# Nanobody substitutions against a CinA C-terminal domain

Exposed strands pose a double problem: a binder must satisfy their backbone hydrogen bonds while fitting the surrounding side chains. On this target, a CinA C-terminal domain-containing protein from Actinomycetes, the site combined strands, helices and loops, mixing nonpolar surface with both charges.

Target sequence: MLATKVVQQLSSRGETLAFCESLSAGLASATIAQVPGASAVLRGGLITYATDLKVALAHVPQELVDEYGVVSPETAVAMAKGTRWVCDATWAVSLTGVAGPDSQEGHPVGEVFIACAGPDGVGVIRAQHPNGQELLHGDRNEIRTQAVDRALELLLNCL

Starting nanobody: EVQLLESGGGEVQPGGSLRLSCAASGFTFSSYAMSWYRQAPGKQREWVSTIVDDGRTYYAESVKGRFTISRDNAKNTLYLQMSSLRAEDTAVYYCAKGQGPVVVGWSNLYDYWGQGTLVTVKP

Predicted starting complex, target first:
């Protein structure tokens, strides 16, 4: 549903998309790829699950990771900007956060930052549950699915 | 109902300072990201600065080091301290309420807007 709208809108605009995925580990890209016509829109993505891959692949500055950690709006922004450049995409969306069951860097399970970089700038949110709760919740797969939904919603609000 | 009322605009000389205020009501102020945007004549509305629920601040590159956003949650008031003002800072400045506690950058993620306050930096 969301993915169909993303593909339709980007296709009608002649624009492309890439993802930088930490906790979602390819789920956002795969969700877009399910849609017929995705090949005109989806450039690809980077799976930067390990911290050092955020630096090596997405060109996140090491000093940014050192200062803010990987679960932060600053790192999410850098992931999106770097991926937009690397993948030569019109839009790039990044996802980084804590799927659980353990916390990470002192951040609670369900804290996920999502950034969208486009031609006119970048935006970042902390993903919120649709019922109004501040953080995403559920088991690992539920949190990852919720994060992807919030990422596609963020992108649609930017188009 | 949600209301955002900006004040503090006016005319200043280049290099001058102004402090803008935005009085907020009708929602739990401390629970939402708050932003300043501006719109110069003939231009699109431009993001200036955001303060999120936990007090972290973010700035557009064009104002970084010159503007300071702050909030007083006890008074439900958002502030923008502007220093070293330049002619290109001339614009109507808008206060905006985010849709959630951490929202930065994209105006479509802001659901309520004030009427604006005019800042004019004389040539």
């Amino acid at each position: 549903m969301l993915a169909t709208k993303v593909v339709q809108q980007l296709s009608s605009r002649g624009e492309t998309l890439a993802f930088c995925e930490s906790l979602s580990a390819g789920l956002a890209s795969a969700t877009i790829a399910q849609v017929p016509g995705a090949s005109a829109v989806l450039r690809g993505g980077l799976i930067t699950y390990a911290t050092d891959l955020k630096v090596a692949l997405a060109h996140v500055p090491q000093e940014l990771v050192d200062e803010y950690g990987v679960v932060s709006p600053e790192t999410a922004v850098a992931m999106a900007k770097g991926t937009r450049w690397v993948c030569d995409a019109t839009w790039a969306v990044s996802l980084t956060g804590v799927a659980g069951p353990d916390s990470q860097e002192g951040h609670p399970v369900g804290e996920v930052f999502i950034a969208c970089a486009g031609p006119d700038g970048v935006g970042v949110i902390r993903a919120q549950h649709p019922n109004g709760q501040e953080l995403l919740h559920g088991d690992r797969n539920e949190i990852r699915t919720q994060a992807v939904d919030r990422a596609l919603e963020l992108l649609l609000n930017c188009l | 109902e949600v209301q955002l009322l900006e004040s503090g605009g006016g005319e200043v000389q280049p290099g001058g300072s102004l402090r803008l205020s935005c009085a907020a009501s009708g929602f739990t102020f401390s629970s939402y990201a708050m932003s300043w945007y501006r719109q110069a004549p003939g231009k699109q509305r431009e993001w200036v600065s955001t303060i999120v629920d936990d007090g972290r601040t973010y700035y557009a590159e064009s104002v970084k080091g010159r503007f300071t956003i702050s909030r007083d949650n006890a008074k439900n008031t958002l502030y923008l301290q502007m220093s070293s003002l330049r002619a290109e800072d001339t614009a109507v400045y808008y206060c905006a309420k985010g849709q959630g506690p951490v929202v930065v950058g994209w105006s479509n993620l802001y659901d309520y807007w004030g009427q604006g306050t005019l800042v004019t930096v004389k040539p």

Numbering ran sequentially along each chain, without an antibody scheme. Each step changed the working design, meaning the best nanobody so far. All structures and binding outcomes were computed predictions, and none was measured.

## Step 1: p.Val103Leu

Leucine replaced CDR3 Val103, which only grazed target Val124. I read this as a predicted loss for binding. No reliable pose emerged, so contacts could not explain it.

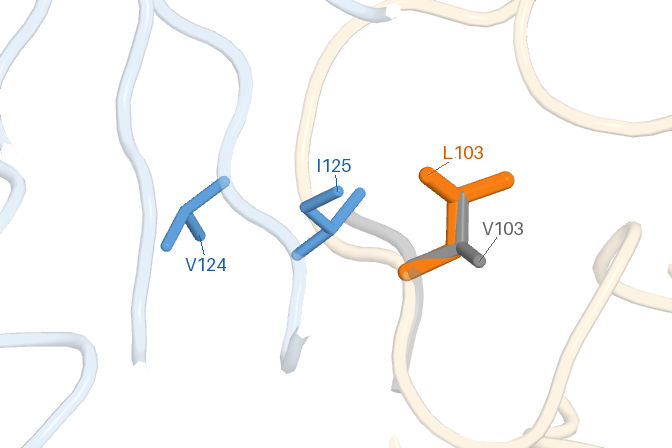
Close-up of p.Val103Leu, with the old side chain gray, the new one orange, and target Val124 and Ile125 blue. The close-ups each come from a single predicted structure, whose polar contacts are dashed; only those that persist from model to model count as bonds in the text.

## Step 2: p.Gly100Pro

CDR3 Gly100 lightly brushed target Gln128. With proline in place, predicted binding was weaker than for the working design. The pose was uncertain; proline may have restricted a backbone that needed glycine's freedom.

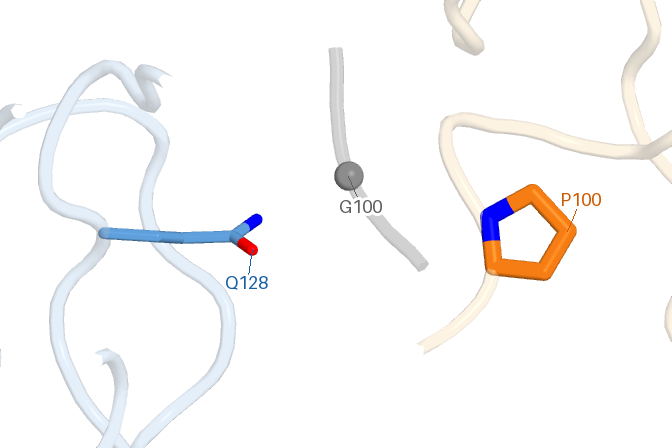
The p.Gly100Pro variant laid onto the earlier pose, with target Gln128.

## Step 3: p.Arg56Tyr

CDR2 Arg56 lay against target Pro73 and formed a salt bridge with Glu74. With tyrosine introduced, modelled affinity fell. The nanobody could not be placed confidently, and either lost charge or added ring bulk might have been responsible.

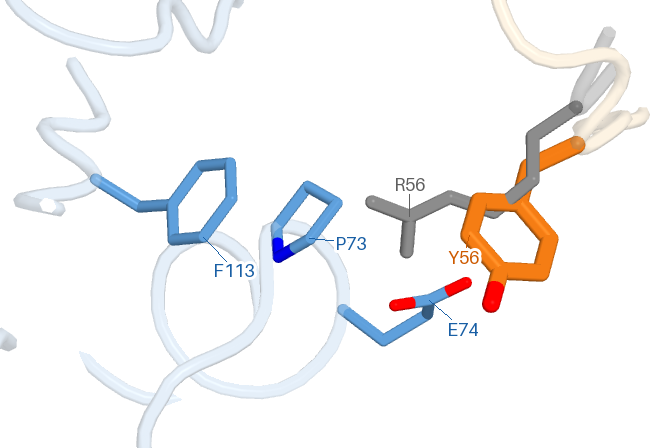
View of p.Arg56Tyr with target Pro73, Glu74 and Phe113.

## Step 4: p.Arg56Asn

The same arginine, touching target Pro73 and Glu74, became asparagine. I saw a non-event for predicted binding, and arginine stayed. Asn56 made no lasting target contact, suggesting that the salt bridge was dispensable.

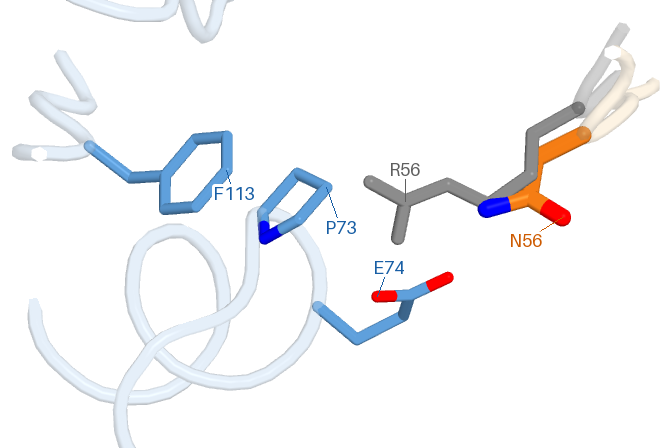
Target Pro73, Glu74 and Phe113 beside p.Arg56Asn.

## Step 5: p.Leu109Thr

CDR3 Leu109 rested on the target's helical Leu154 and Asn157. With threonine there, computed binding was weaker than for the working design. No dependable pose resulted, but a shorter, more polar side chain plausibly covered this helix less well.

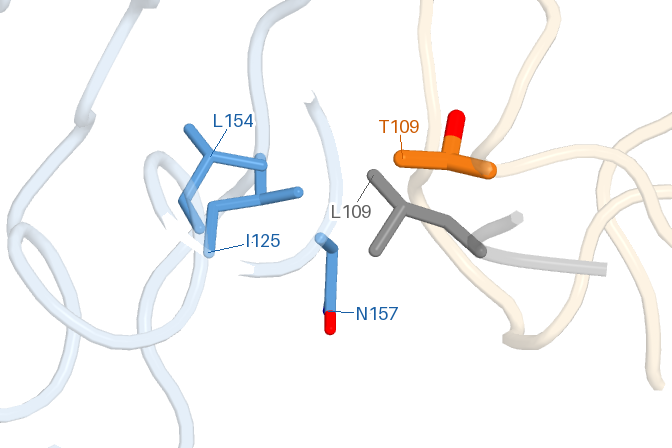
Close-up of p.Leu109Thr with target Ile125, Leu154 and Asn157.

## Step 6: p.Trp106Tyr

CDR3 Trp106 nestled among target Trp91, Cys116, Gly121, Val122, Gly123 and Cys158. With tyrosine introduced, predicted affinity held steady, and tryptophan stayed. Tyr106 kept that packing and hydrogen-bonded to the backbone of target Cys116, Gly118 and Gly121. Those bonds perhaps only repaid the cost of stripping water from the hydroxyl.

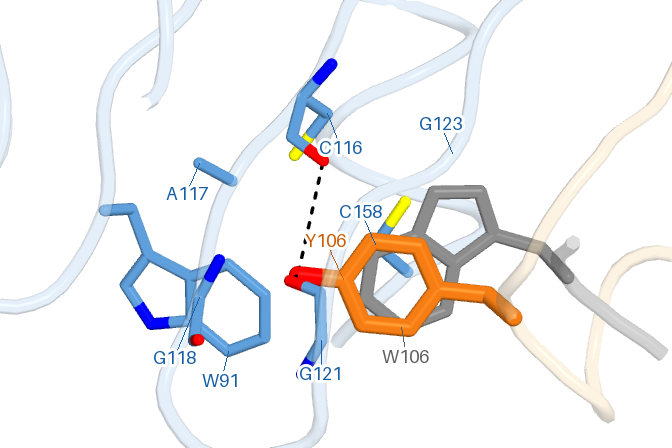
View of p.Trp106Tyr with target Trp91, Cys116, Gly118 and Gly121.

## Step 7: p.Arg56Phe

Phenylalanine replaced the arginine contacting target Pro73 and Glu74. To my eye, the prediction was a loss for binding. The pose was unresolved, but the result suggested that tyrosine's hydroxyl had not been the problem in step 3.

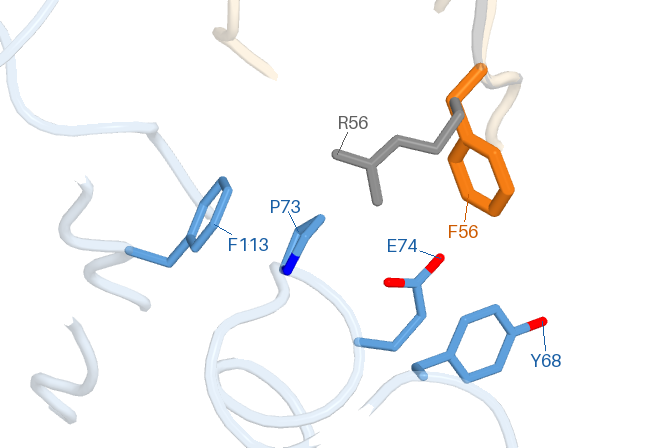
The p.Arg56Phe variant laid onto the earlier pose, with target Tyr68, Pro73, Glu74 and Phe113.

## Step 8: p.Arg56Met

Arg56, still against target Pro73 and Glu74, became methionine. With this substitution, modelled binding was weaker than for the working design. Placement was again uncertain. Since asparagine was tolerated, the position apparently disfavored large hydrophobic groups more than loss of charge.

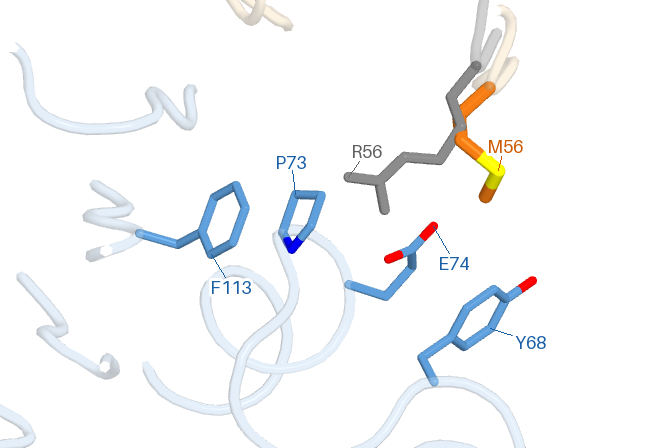
Target Tyr68, Pro73, Glu74 and Phe113 beside p.Arg56Met.

## Step 9: p.Val102Phe

CDR3 Val102 touched target Arg126, and their backbones were hydrogen-bonded. With phenylalanine introduced, predicted affinity rose sharply, making this the working design.

Phe102 kept those interactions and reached target Pro73, Phe113 and Ile125, while binder Trp106 gained contact with target Asp120. The ring probably buried nonpolar surface between helix and strands that valine was too short to cover.

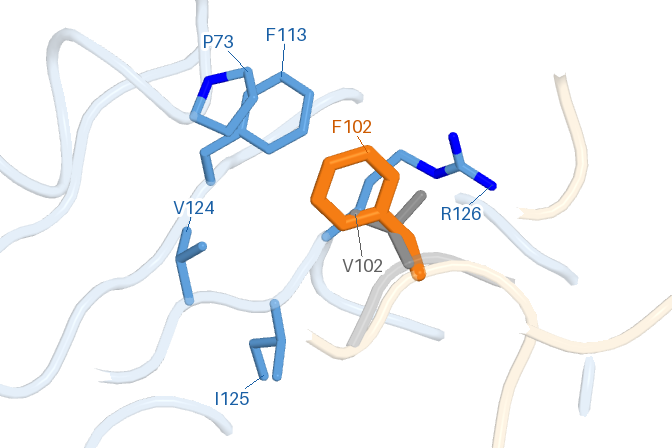
Close-up of p.Val102Phe with target Pro73, Phe113, Ile125 and Arg126.

## Step 10: p.Trp106Phe

Trp106 now contacted target Trp91, Asp120 through Gly123, and Cys158, and hydrogen-bonded to the Cys116 backbone. I read phenylalanine here as a predicted gain, and it was carried forward.

Phe106 gave up that bond and the Asp120 contact, lay against Cys116, and retained the other packing. The smaller ring may have fitted this glycine-rich surface more easily in this design.

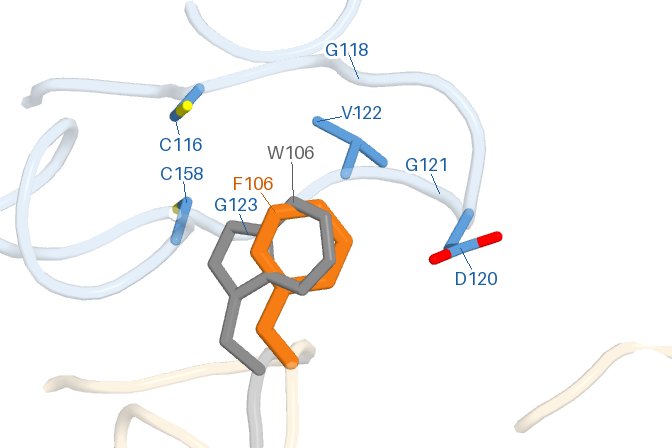
View of p.Trp106Phe with target Cys116, Asp120, Gly121, Gly123 and Cys158.

## Step 11: p.Val104Tyr

CDR3 Val104 met target Val124 through packing and backbone hydrogen bonding. With tyrosine in place, computed binding was stronger than for the working design, and the substitution was kept.

Tyr104 preserved both interactions and extended to target Pro73. Binder Phe106 also gained backbone pairing with target Val122, and binder Leu109 reached target Gly123. The added ring may have helped seat the loop along the strand.

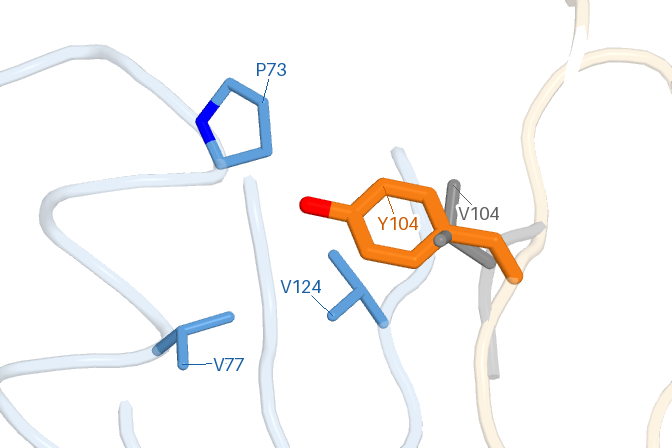
Target Pro73, Val77 and Val124 beside p.Val104Tyr.

## Step 12: p.Phe102Ser

Phe102 covered target Pro73, Phe113, Ile125 and Arg126, pairing with the Arg126 backbone. With serine introduced, modelled affinity fell steeply. No trustworthy pose remained; a small polar group presumably left the nonpolar patch uncovered.

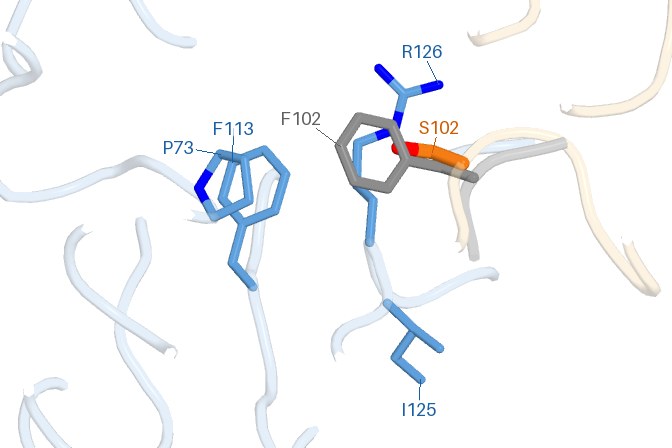
Close-up of p.Phe102Ser with target Pro73, Phe113, Ile125 and Arg126.

## Step 13: p.Tyr58Arg

CDR2 Tyr58, by now resting on target Pro73, became arginine. I saw a large predicted loss for binding. Arg58 formed a salt bridge with target Glu74, but charge pairs compete with water, and this one probably could not replace the ring's packing.

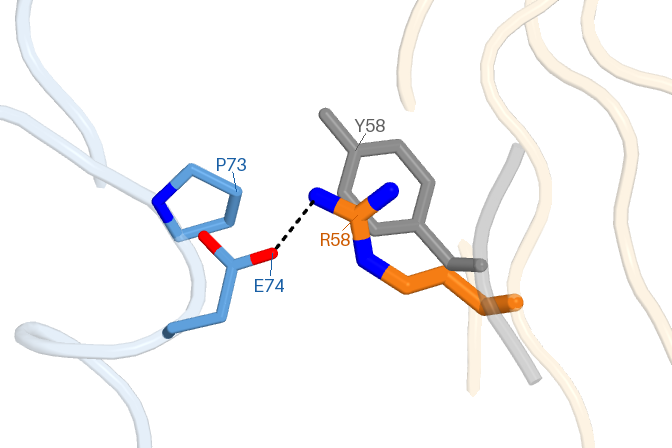
View of p.Tyr58Arg with target Pro73 and Glu74.

## Step 14: p.Asn108Thr

CDR3 Asn108 lay against target Asn157, with hydrogen bonds involving each residue's backbone. With threonine in place, predicted binding was stronger, and this became the working design. Thr108 retained those interactions and added side-chain hydrogen bonding to Asn157, suggesting that its short hydroxyl-bearing side chain suited the spacing.

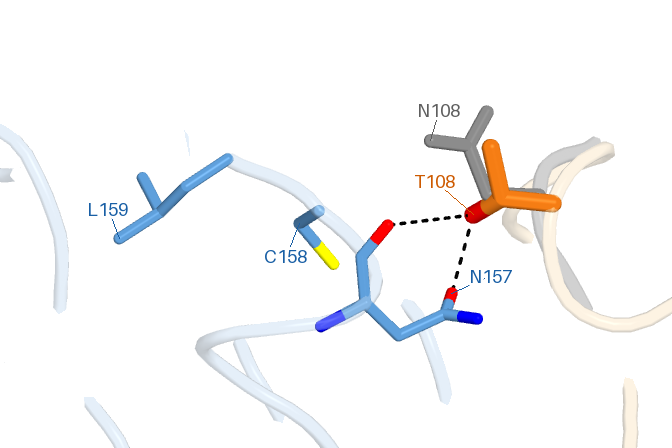
Target Asn157, Cys158 and Leu159 beside p.Asn108Thr.

## Step 15: p.Phe102Val

Phe102 now touched target Pro73, Phe113 and Arg126. With valine restored, computed affinity fell. Val102 kept the packing and backbone bond with Arg126, and binder Leu109 gained contact with target Ile125. Uncovering Pro73 and Phe113 was the likely cost.

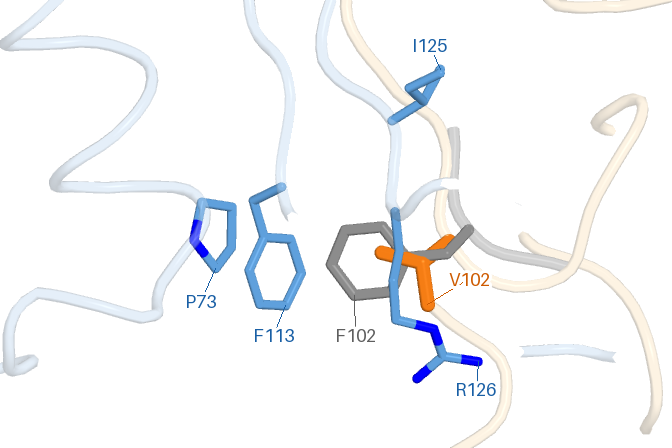
Close-up of p.Phe102Val with target Pro73, Phe113, Ile125 and Arg126.

## Step 16: p.Val103Tyr

Val103, now against target Ile125, became tyrosine. I read the prediction as a large loss for binding.

Tyr103 still touched Ile125, as did binder Phe102 in this variant, but binder Thr108 lost part of its hydrogen bonding to target Asn157. Given the leucine result, extra bulk here may have disturbed the loop.

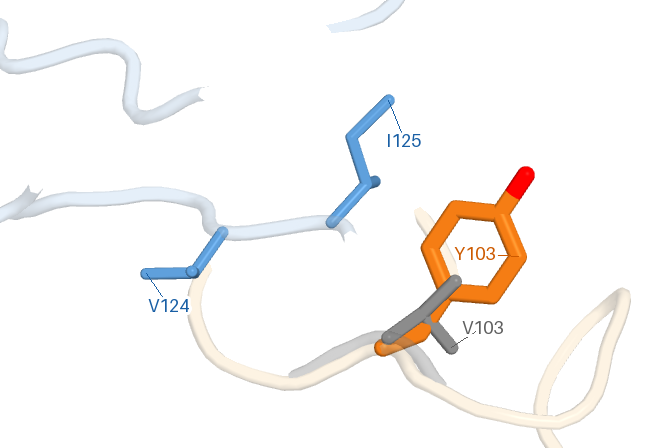
View of p.Val103Tyr with target Val124 and Ile125.

## Step 17: p.Phe106Trp

Phe106 contacted target Cys116, Gly121 through Gly123, and Cys158, pairing with the Val122 backbone. With tryptophan restored, predicted affinity held steady, so phenylalanine stayed.

Trp106 exchanged target Cys116 for Trp91 and kept the rest. Phenylalanine's earlier advantage may have depended on neighboring residues that had since changed, though the contacts did not settle this.

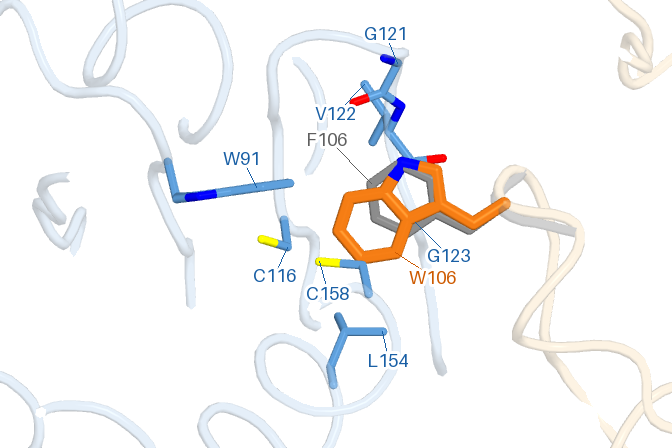
Target Trp91, Cys116, Val122 and Cys158 beside p.Phe106Trp.

## The resulting design: p.Val102Phe + p.Val104Tyr + p.Trp106Phe + p.Asn108Thr

The best design came from step 14. Its predicted binding was far better than the starting nanobody's, and its interface was modelled confidently.

Final sequence: EVQLLESGGGEVQPGGSLRLSCAASGFTFSSYAMSWYRQAPGKQREWVSTIVDDGRTYYAESVKGRFTISRDNAKNTLYLQMSSLRAEDTAVYYCAKGQGPFVYGFSTLYDYWGQGTLVTVKP

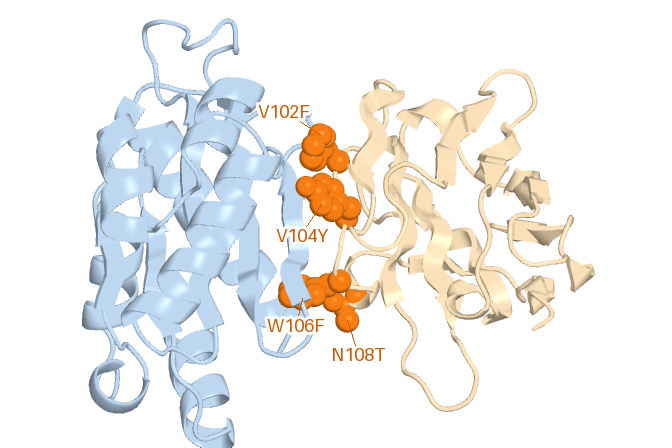
The whole final complex, with the target pale blue, the binder pale orange, and side chains differing from the start as orange spheres.

## What the predictions favored

The predictions favored a CDR3 whose backbone at positions 102, 104 and 106 paired with target Arg126, Val124 and Val122, with an aromatic side chain at each. Phe102, reaching target Pro73 and Phe113, brought the largest gain, and Tyr104 added coverage of Pro73. Position 106 accepted every ring tried, with phenylalanine ahead in only one setting.

At the target's C-terminal helix, the models preferred binder Thr108 for hydrogen bonding to Asn157 and hydrophobic Leu109 for covering Leu154. In CDR2, they favored tyrosine at 58 and a polar residue at 56, although Arg56 ended near the like charge of target Arg126, without its original salt bridge. Binder Asp53 paired with Arg126 near the target's negative Glu134, but was never varied.

The changes to avoid in the binder, by these predictions, were small residues at 102, anything bulkier than valine at 103, proline at 100, threonine at 109, large hydrophobic groups at 56, and trading the ring at 58 for a salt bridge.